# Nanobody swaps against a Nostocales phosphoribulokinase/uridine kinase domain protein

The starting design was a 123-residue nanobody that sat with its CDR2 loop and nearby framework along a strand near the C-terminus of its target, a phosphoribulokinase/uridine kinase domain-containing protein from Nostocales. All structures and binding effects described here came from computational prediction, not laboratory tests.

Target sequence: MSDTRSSVIETIADTLIERAVALPSRVLRVAVTGITASGKSTLAQEVEQTLAKRGRSCINIAVDDFHNPRSLRHRRGRESAEGYYFDAYNYPLLIKLVLAPLGSGGNLVYQARGFDLETDALLEDEPKKANPGDIFLFAASFLLRPELVSYFDYRIYVDTDFEVAEQRGVNRDAAQLGSRENALHLYRQRYHAAQRIYFAQSNPVQHADALVKNNNLEEPILFFRAYH

Starting binder sequence: QVQLQESGGGLVQPGGSLRLSCAASGDTSSINAVGWYRQAPGHQRELVAVKFSDGTEFYTESVKGRFTISRDNARKMVYLQMNSLKPEDTAVYYCNAARWSGGRSYSNGDHYWGQGTQVTVSS

Structure prediction before any mutation:
Amino acid sequence: MSDTRSSVIETIADTLIERAVALPSRVLRVAVTGITASGKSTLAQEVEQTLAKRGRSCINIAVDDFHNPRSLRHRRGRESAEGYYFDAYNYPLLIKLVLAPLGSGGNLVYQARGFDLETDALLEDEPKKANPGDIFLFAASFLLRPELVSYFDYRIYVDTDFEVAEQRGVNRDAAQLGSRENALHLYRQRYHAAQRIYFAQSNPVQHADALVKNNNLEEPILFFRAYH
Amino acid sequence: QVQLQESGGGLVQPGGSLRLSCAASGDTSSINAVGWYRQAPGHQRELVAVKFSDGTEFYTESVKGRFTISRDNARKMVYLQMNSLKPEDTAVYYCNAARWSGGRSYSNGDHYWGQGTQVTVSS
């Protein structure tokens, strides 16, 4: 990690701690979002590690553990952009099991997982109790959609150009997707096409509290929303 | 086509203030965001501040609290008020306007640029 990137991560961690302290009886629910292969998951992990080094409790919720069953998430076809945006994830379940219990009026009792991809079935995970001051990170592509945006206490948008993200994603995913050509096809037809549907229906960047320009991994640039 | 012309740059002492102006002309009715970028010697052009048509504003950390972007739609003007200037703020400042439609965003929209105005902060 470069000194510039390390400084950005430290500043994000400082910000999240300040926001969590401002909510003394609650937890801080943090969205870390961006297009597929923007680097959102890596950024969330770096922030989590930095918070841990500072002795701060941080829980990373894997949104992949809140998928819909295969029959639903592939009903429009395995390569459908609309299927990815509308059908892939069980957002009502994520709200019920995690976001709402951790929010205003909630009891801080949550389930970190709701669905098992291997068994293709709902999962009855062990309920957990959050402590006031905990920071919860959610790293996923569509977190600032209308039905979710209000559940997050702080929203970080990882801003990476489609071209840059495409190259990173194809390089990363080619083996898992069978070939570089197949990975490129899926990025263009499903993953990033779904992002274009999302942008057509909303302005997710304008709902963020912070932006991280992540086109250059060694020199990310952090921006903060001004409040009036 | 949108044309942008900056003015108001110059030499200022550390701690001083400066107001950059940007006159927009041409087809300005569909501009979704206006912004200021800067480029220091040996560095890439970097976004400093952006204001979206819904009024949302973002600032880079180094200028937050010191710089203010504003827009006068009636006069087709964009401003950058720069207070508490530091030597590190020395750069060529570029006005930017961006437009996009559904399926695109700020980063992937059409961007229009001015020619730049020099700001130098030196004792």

Numbering is sequential along each chain and follows no antibody scheme. Binder E57, Y59 and E61 made backbone hydrogen bonds with target A226, F224 and L222, respectively, while binder F58 rested against target A208, L211, F224 and R225. In the binder's CDR3, S105 touched target F199, S107 hydrogen-bonded to target D159 and K213, and N108 lay against target F162.

Each mutant was made from the baseline, meaning the best design so far, and compared with it. Swaps were carried forward only where stated.

## 1. S to P at position 101

Within the binder, the S to P swap at position 101 greatly decreased predicted affinity for the target. S101 in CDR3 had no steady target contact, and the mutant could not be placed reliably, so contacts did not explain the loss. Proline may have restricted the loop's shape.

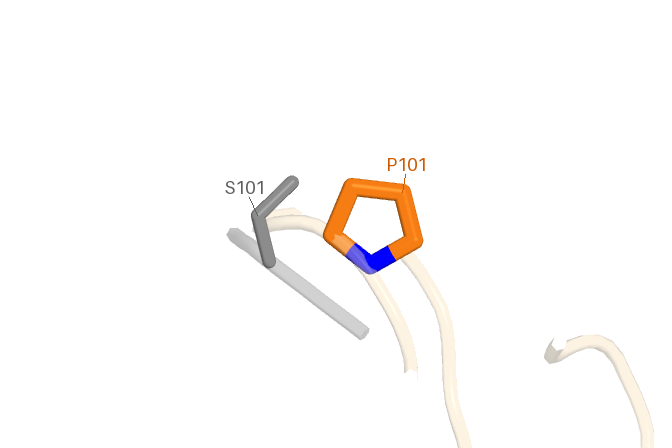
S to P at position 101, with the old side chain gray and the new one orange; target residues, blue in close-ups, were too distant to draw. These views use one predicted model apiece and draw its polar contacts as dashes; the text follows the consensus of the predictions, so the two can differ.

## 2. D to N at position 54, Y to F at position 59

With D to N at position 54 and Y to F at position 59, the modeled association seemed to deteriorate sharply. Binder D54 had touched target Q206, and binder Y59 had lain against target A226. The swaps removed a charge and a hydroxyl, but the resulting pose was uncertain and neither could be blamed alone.

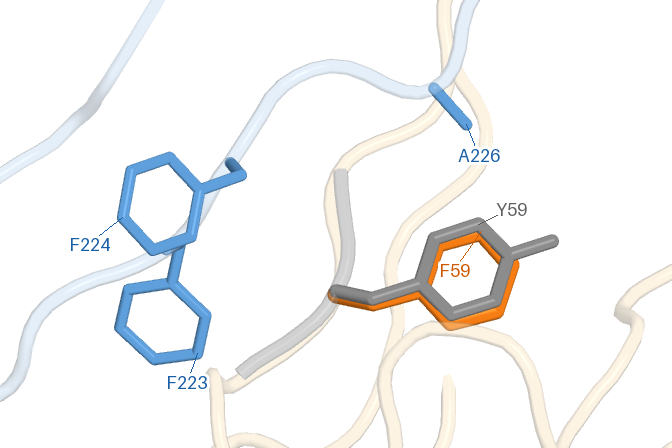
Y to F at position 59, beside target F223, F224 and A226.

## 3. N to G at position 108

For the mutant with N to G at position 108, predicted binding was far weaker than the baseline's. No dependable binding mode emerged. Glycine removed the side chain that had met target F162 and may also have made CDR3 too flexible.

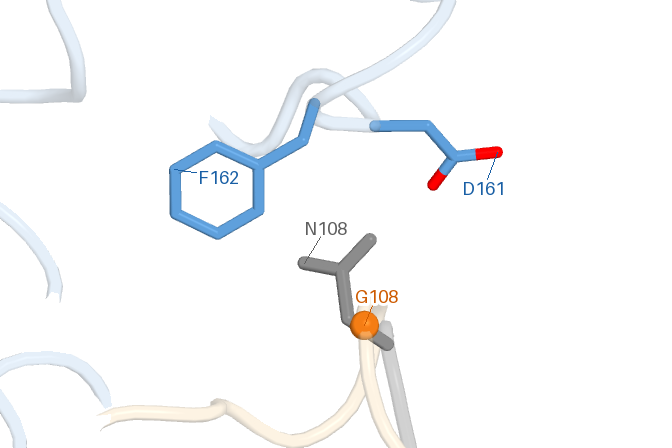
N to G at position 108, near target D161 and F162.

## 4. F to L at position 58, Y to S at position 59

As far as predicted binding went, F to L at position 58 with Y to S at position 59 was highly detrimental. The two binder rings had covered target residues including L211, F224 and A226. Smaller side chains probably covered that surface poorly, although the mutant's placement was too uncertain to tell.

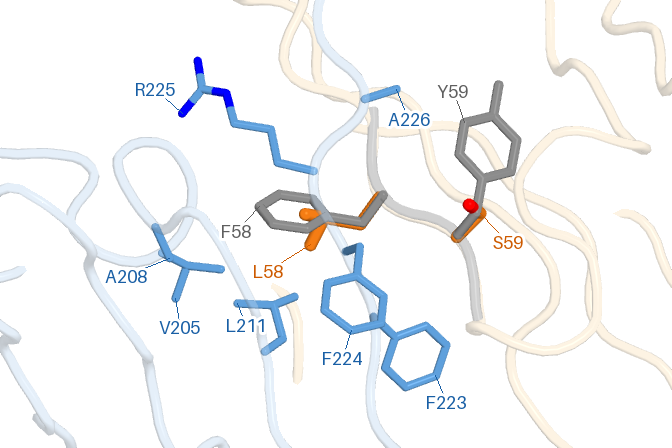
F to L at position 58 and Y to S at position 59, overlaid on the baseline pose near target L211, F223, F224 and A226.

## 5. E to Y at position 57

Modeling suggested that E to Y at position 57 greatly loosened binding relative to the baseline. Binder E57 had bonded to target A226 through its backbone, which tyrosine could in principle also do. The mutant had no trustworthy pose, leaving the cause unclear.

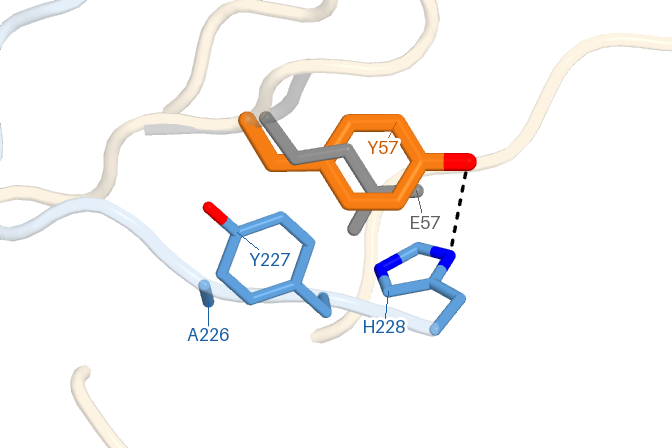
E to Y at position 57, beside target A226, Y227 and H228.

## 6. T to V at position 56, Y to L at position 106

Within the binder, swapping T to V at position 56 and Y to L at position 106 increased predicted affinity. V56 touched target R225, as threonine had. Whereas Y106 had lacked a steady contact, L106 made a backbone hydrogen bond to target D159 and nestled against target L211 and F223, a nonpolar patch suited to leucine.

Binder F58 and W100 also gained contact with target V205, while some contacts disappeared, including the bond from binder S107 to target D159. The new contacts pointed toward L106, but neither swap was tested alone. Both entered the baseline.

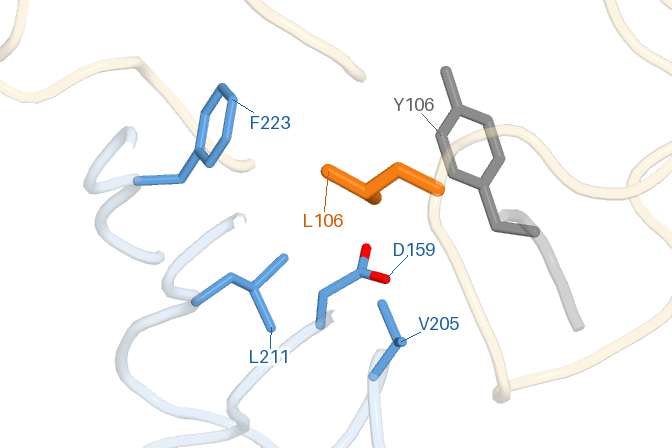
Y to L at position 106, among target D159, V205, L211 and F223.

## 7. V to R at position 56

With V to R at position 56, the computed association seemed to deteriorate severely. Binder V56 had rested against target R225, so arginine may have brought excess bulk and a repelling charge. There was no reliable pose to confirm this.

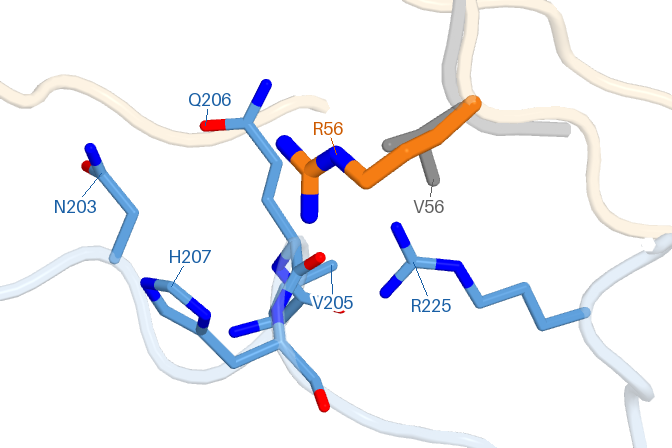
V to R at position 56, overlaid on the baseline pose near target Q206, H207 and R225.

## 8. Y to F at position 59, S to T at position 105

The mutant with Y to F at position 59 and S to T at position 105 was predicted to bind more weakly than the baseline. Binder F59 kept the tyrosine's contacts, but T105 only grazed target D159, to which S105 had hydrogen-bonded in the baseline. Binder W100 and G103 also lost contacts with target V205. Threonine's extra methyl may have displaced CDR3, though the swaps were not separated.

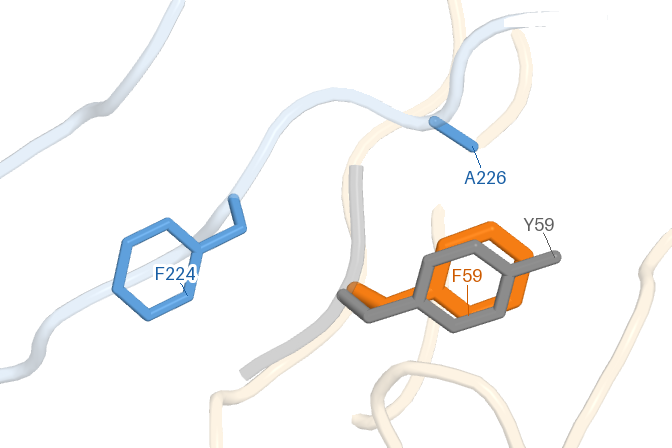
Y to F at position 59, beside target F224 and A226.

## 9. R to G at position 104

For predicted binding, R to G at position 104 was beneficial. Binder R104 had made a backbone hydrogen bond to target Y157 and leaned on target F162 and F199, whereas glycine only brushed the surface. Binder F52 and W100 gained contacts with target Q206 and N203, respectively, while hydrogen bonds to target T11 and V205 were lost.

This exchange did not clearly explain the gain; glycine may have eased strain in the loop. The swap was carried forward.

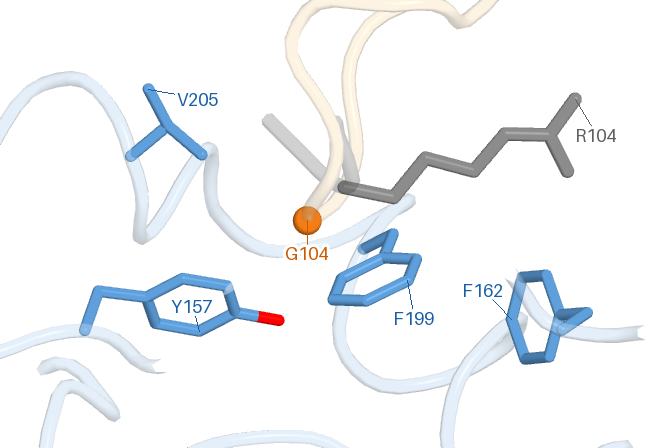
R to G at position 104, near target Y157, F162, F199 and V205.

## 10. Y to G at position 59

The modeled complex suggested that Y to G at position 59 loosened binding. The backbone bond to target F224 survived, but packing against target A226 vanished. The ring probably contributed through that contact or by steadying the binder's strand.

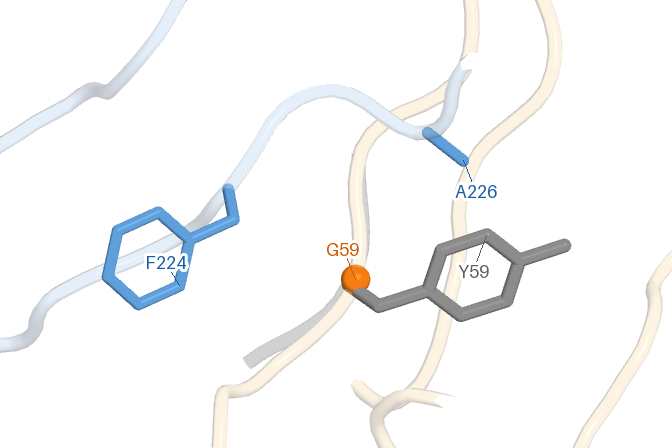
Y to G at position 59, beside target F224 and A226.

## 11. L to P at position 106

Within the binder, L to P at position 106 decreased expected affinity. Both the backbone bond to target D159 and the contact with target L211 were lost, consistent with proline lacking an amide hydrogen and leucine's reach. Farther away, binder E61 lost its backbone pairing with target L222.

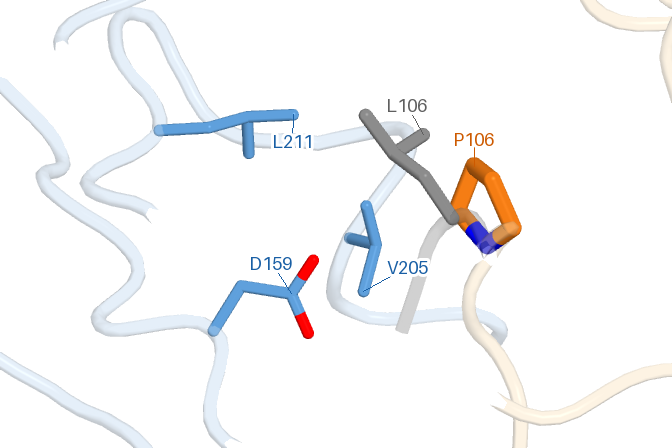
L to P at position 106, near target D159, V205 and L211.

## 12. S to P at position 101

With S to P at position 101, the modeled association seemed to improve. Neither residue steadily touched the target, but binder G104 gained a backbone bond to target Y157, binder E61 regained its bond to target T11, and binder F58 reached target A210. Contacts from CDR3 to target N203 were lost.

The same swap had been strongly unfavorable in mutant 1. Proline may have stabilized a loop shape that became available only after the intervening swaps. It joined the baseline.

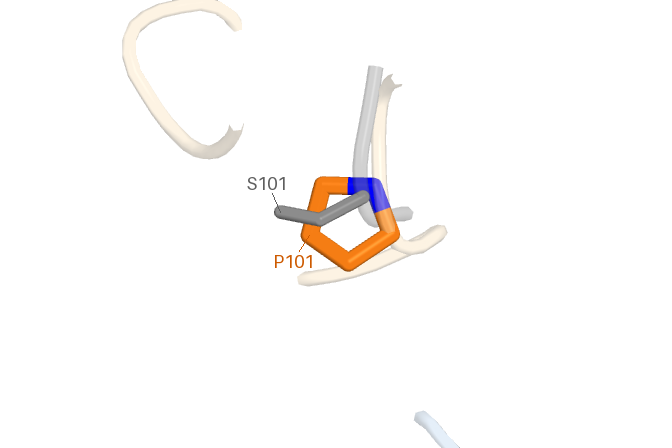
S to P at position 101, with no target residue near enough to draw.

## 13. E to T at position 57

For the mutant with E to T at position 57, predicted binding was on par with the baseline's. Threonine kept the backbone bond to target A226 and leaned on that residue instead of target H228, suggesting that glutamate's charge was dispensable. The baseline retained E57.

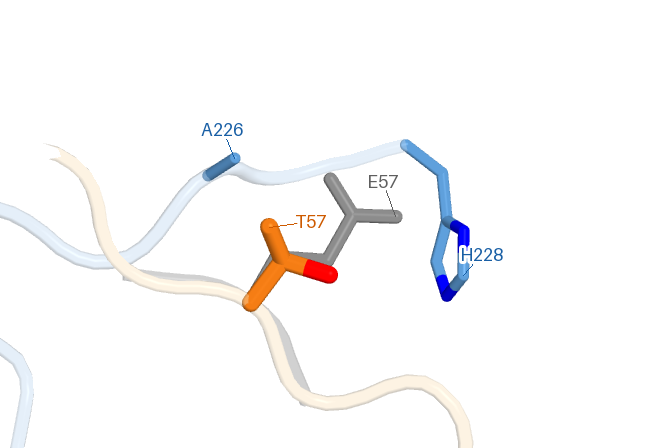
E to T at position 57, beside target A226 and H228.

## 14. F to L at position 58

As far as computed binding went, F to L at position 58 was detrimental. The binder's ring had spanned target A208, A210, L211, F223, F224 and R225, whereas leucine reached only R225. Hydrophobicity alone apparently could not replace a broad aromatic face.

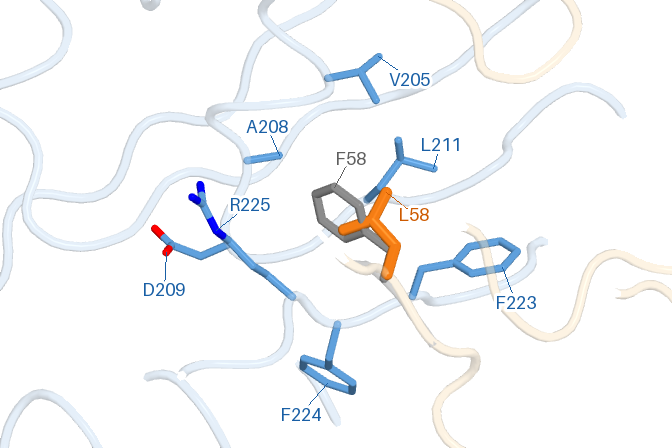
F to L at position 58, among target A208, L211, F223, F224 and R225.

## 15. E to M at position 57, S to R at position 107

The modeled complex suggested that E to M at position 57 with S to R at position 107 greatly loosened binding. Binder M57 preserved the glutamate's contacts. R107 lost the serine's hydrogen bond to target D161 and put a positive charge near target K213, which also lost its bond to binder S105. Repulsion was a plausible cause, although the arginine was not tested alone.

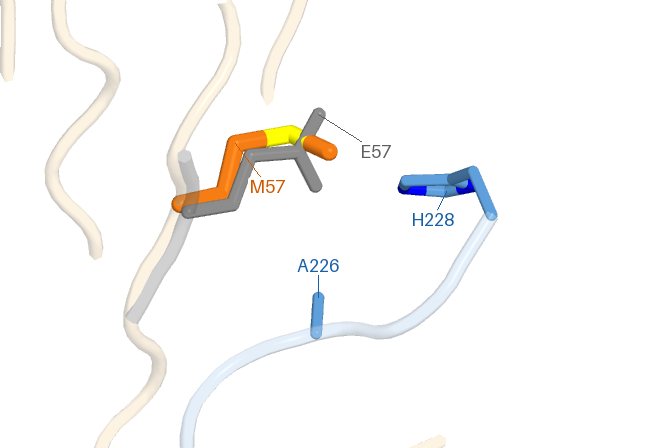
E to M at position 57, beside target A226 and H228.

## 16. L to E at position 106, S to A at position 107

Within the binder, L to E at position 106 with S to A at position 107 sharply decreased predicted affinity. E106 formed a salt bridge with target K213 but gave up leucine's contacts with target D159 and L211. A107 lacked the hydroxyl to bond with target D161, and binder G104 lost its bond to target Y157. The new charge pair apparently could not offset these combined losses.

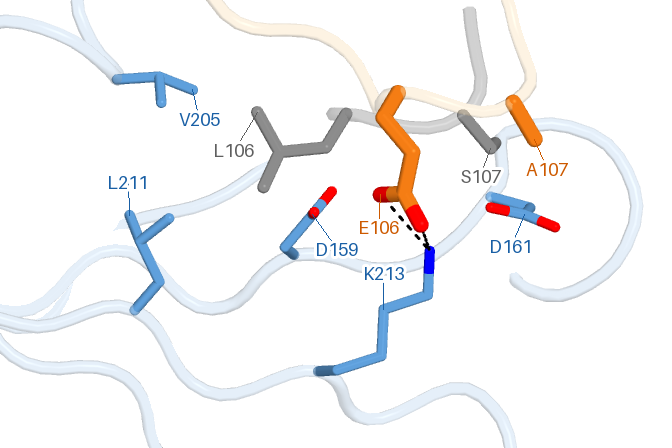
L to E at position 106 and S to A at position 107, near target D159, D161, L211 and K213.

## 17. G to A at position 103

With G to A at position 103, the predicted association seemed to deteriorate. Alanine pressed against target F199, which glycine had only skimmed, but binder G104 lost its bond to target Y157 and binder L106 left target L211. The added methyl may have shifted the loop.

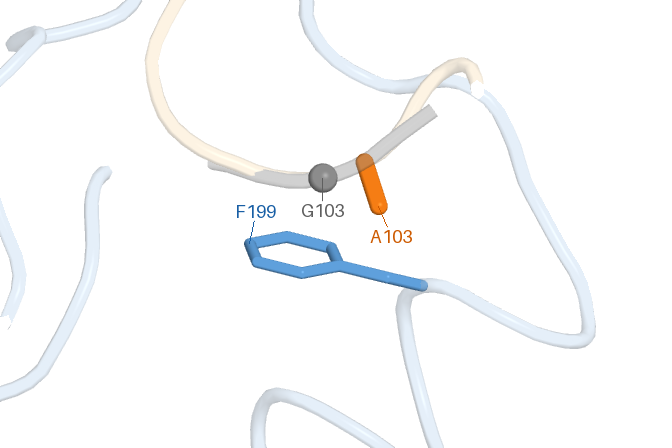
G to A at position 103, beside target F199.

## The resulting design

Mutant 12 was the best overall, with a confidently modeled interface and far better predicted binding than the starting design. It carried T to V at position 56, S to P at position 101, R to G at position 104 and Y to L at position 106.

Final binder sequence: QVQLQESGGGLVQPGGSLRLSCAASGDTSSINAVGWYRQAPGHQRELVAVKFSDGVEFYTESVKGRFTISRDNARKMVYLQMNSLKPEDTAVYYCNAARWPGGGSLSNGDHYWGQGTQVTVSS

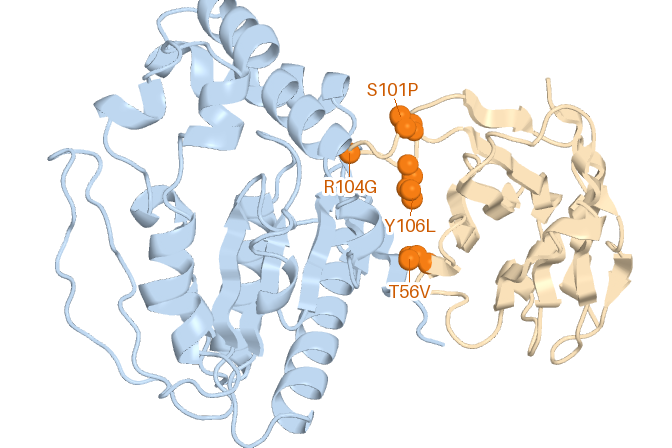
The whole final complex, with the target pale blue, the binder pale orange and the side chains that differ from the start as orange spheres.

## What this target wants from a binder

The predictions favored two anchoring regions. In the first, binder positions 57, 59 and 61 paired through their backbones with target A226, F224 and L222. This region did best with aromatic F58 and Y59 and a compact, uncharged residue at 56. Position 57 accepted glutamate or threonine.

In the second, CDR3 placed nonpolar L106 against target L211, with small hydroxyl-bearing S105 and S107 facing the charged patch of target D159, D161 and K213. Glycine was preferred at binder positions 103 and 104, and proline at 101 helped only once the other retained swaps were present.

The predictions argued against shrinking binder residues 58 or 59, against tyrosine at 57, proline at 106 or glycine at 108, and against arginine at 56 beside target R225. Paired swaps also cast doubt on threonine at 105, glutamate at 106, and arginine or alanine at 107.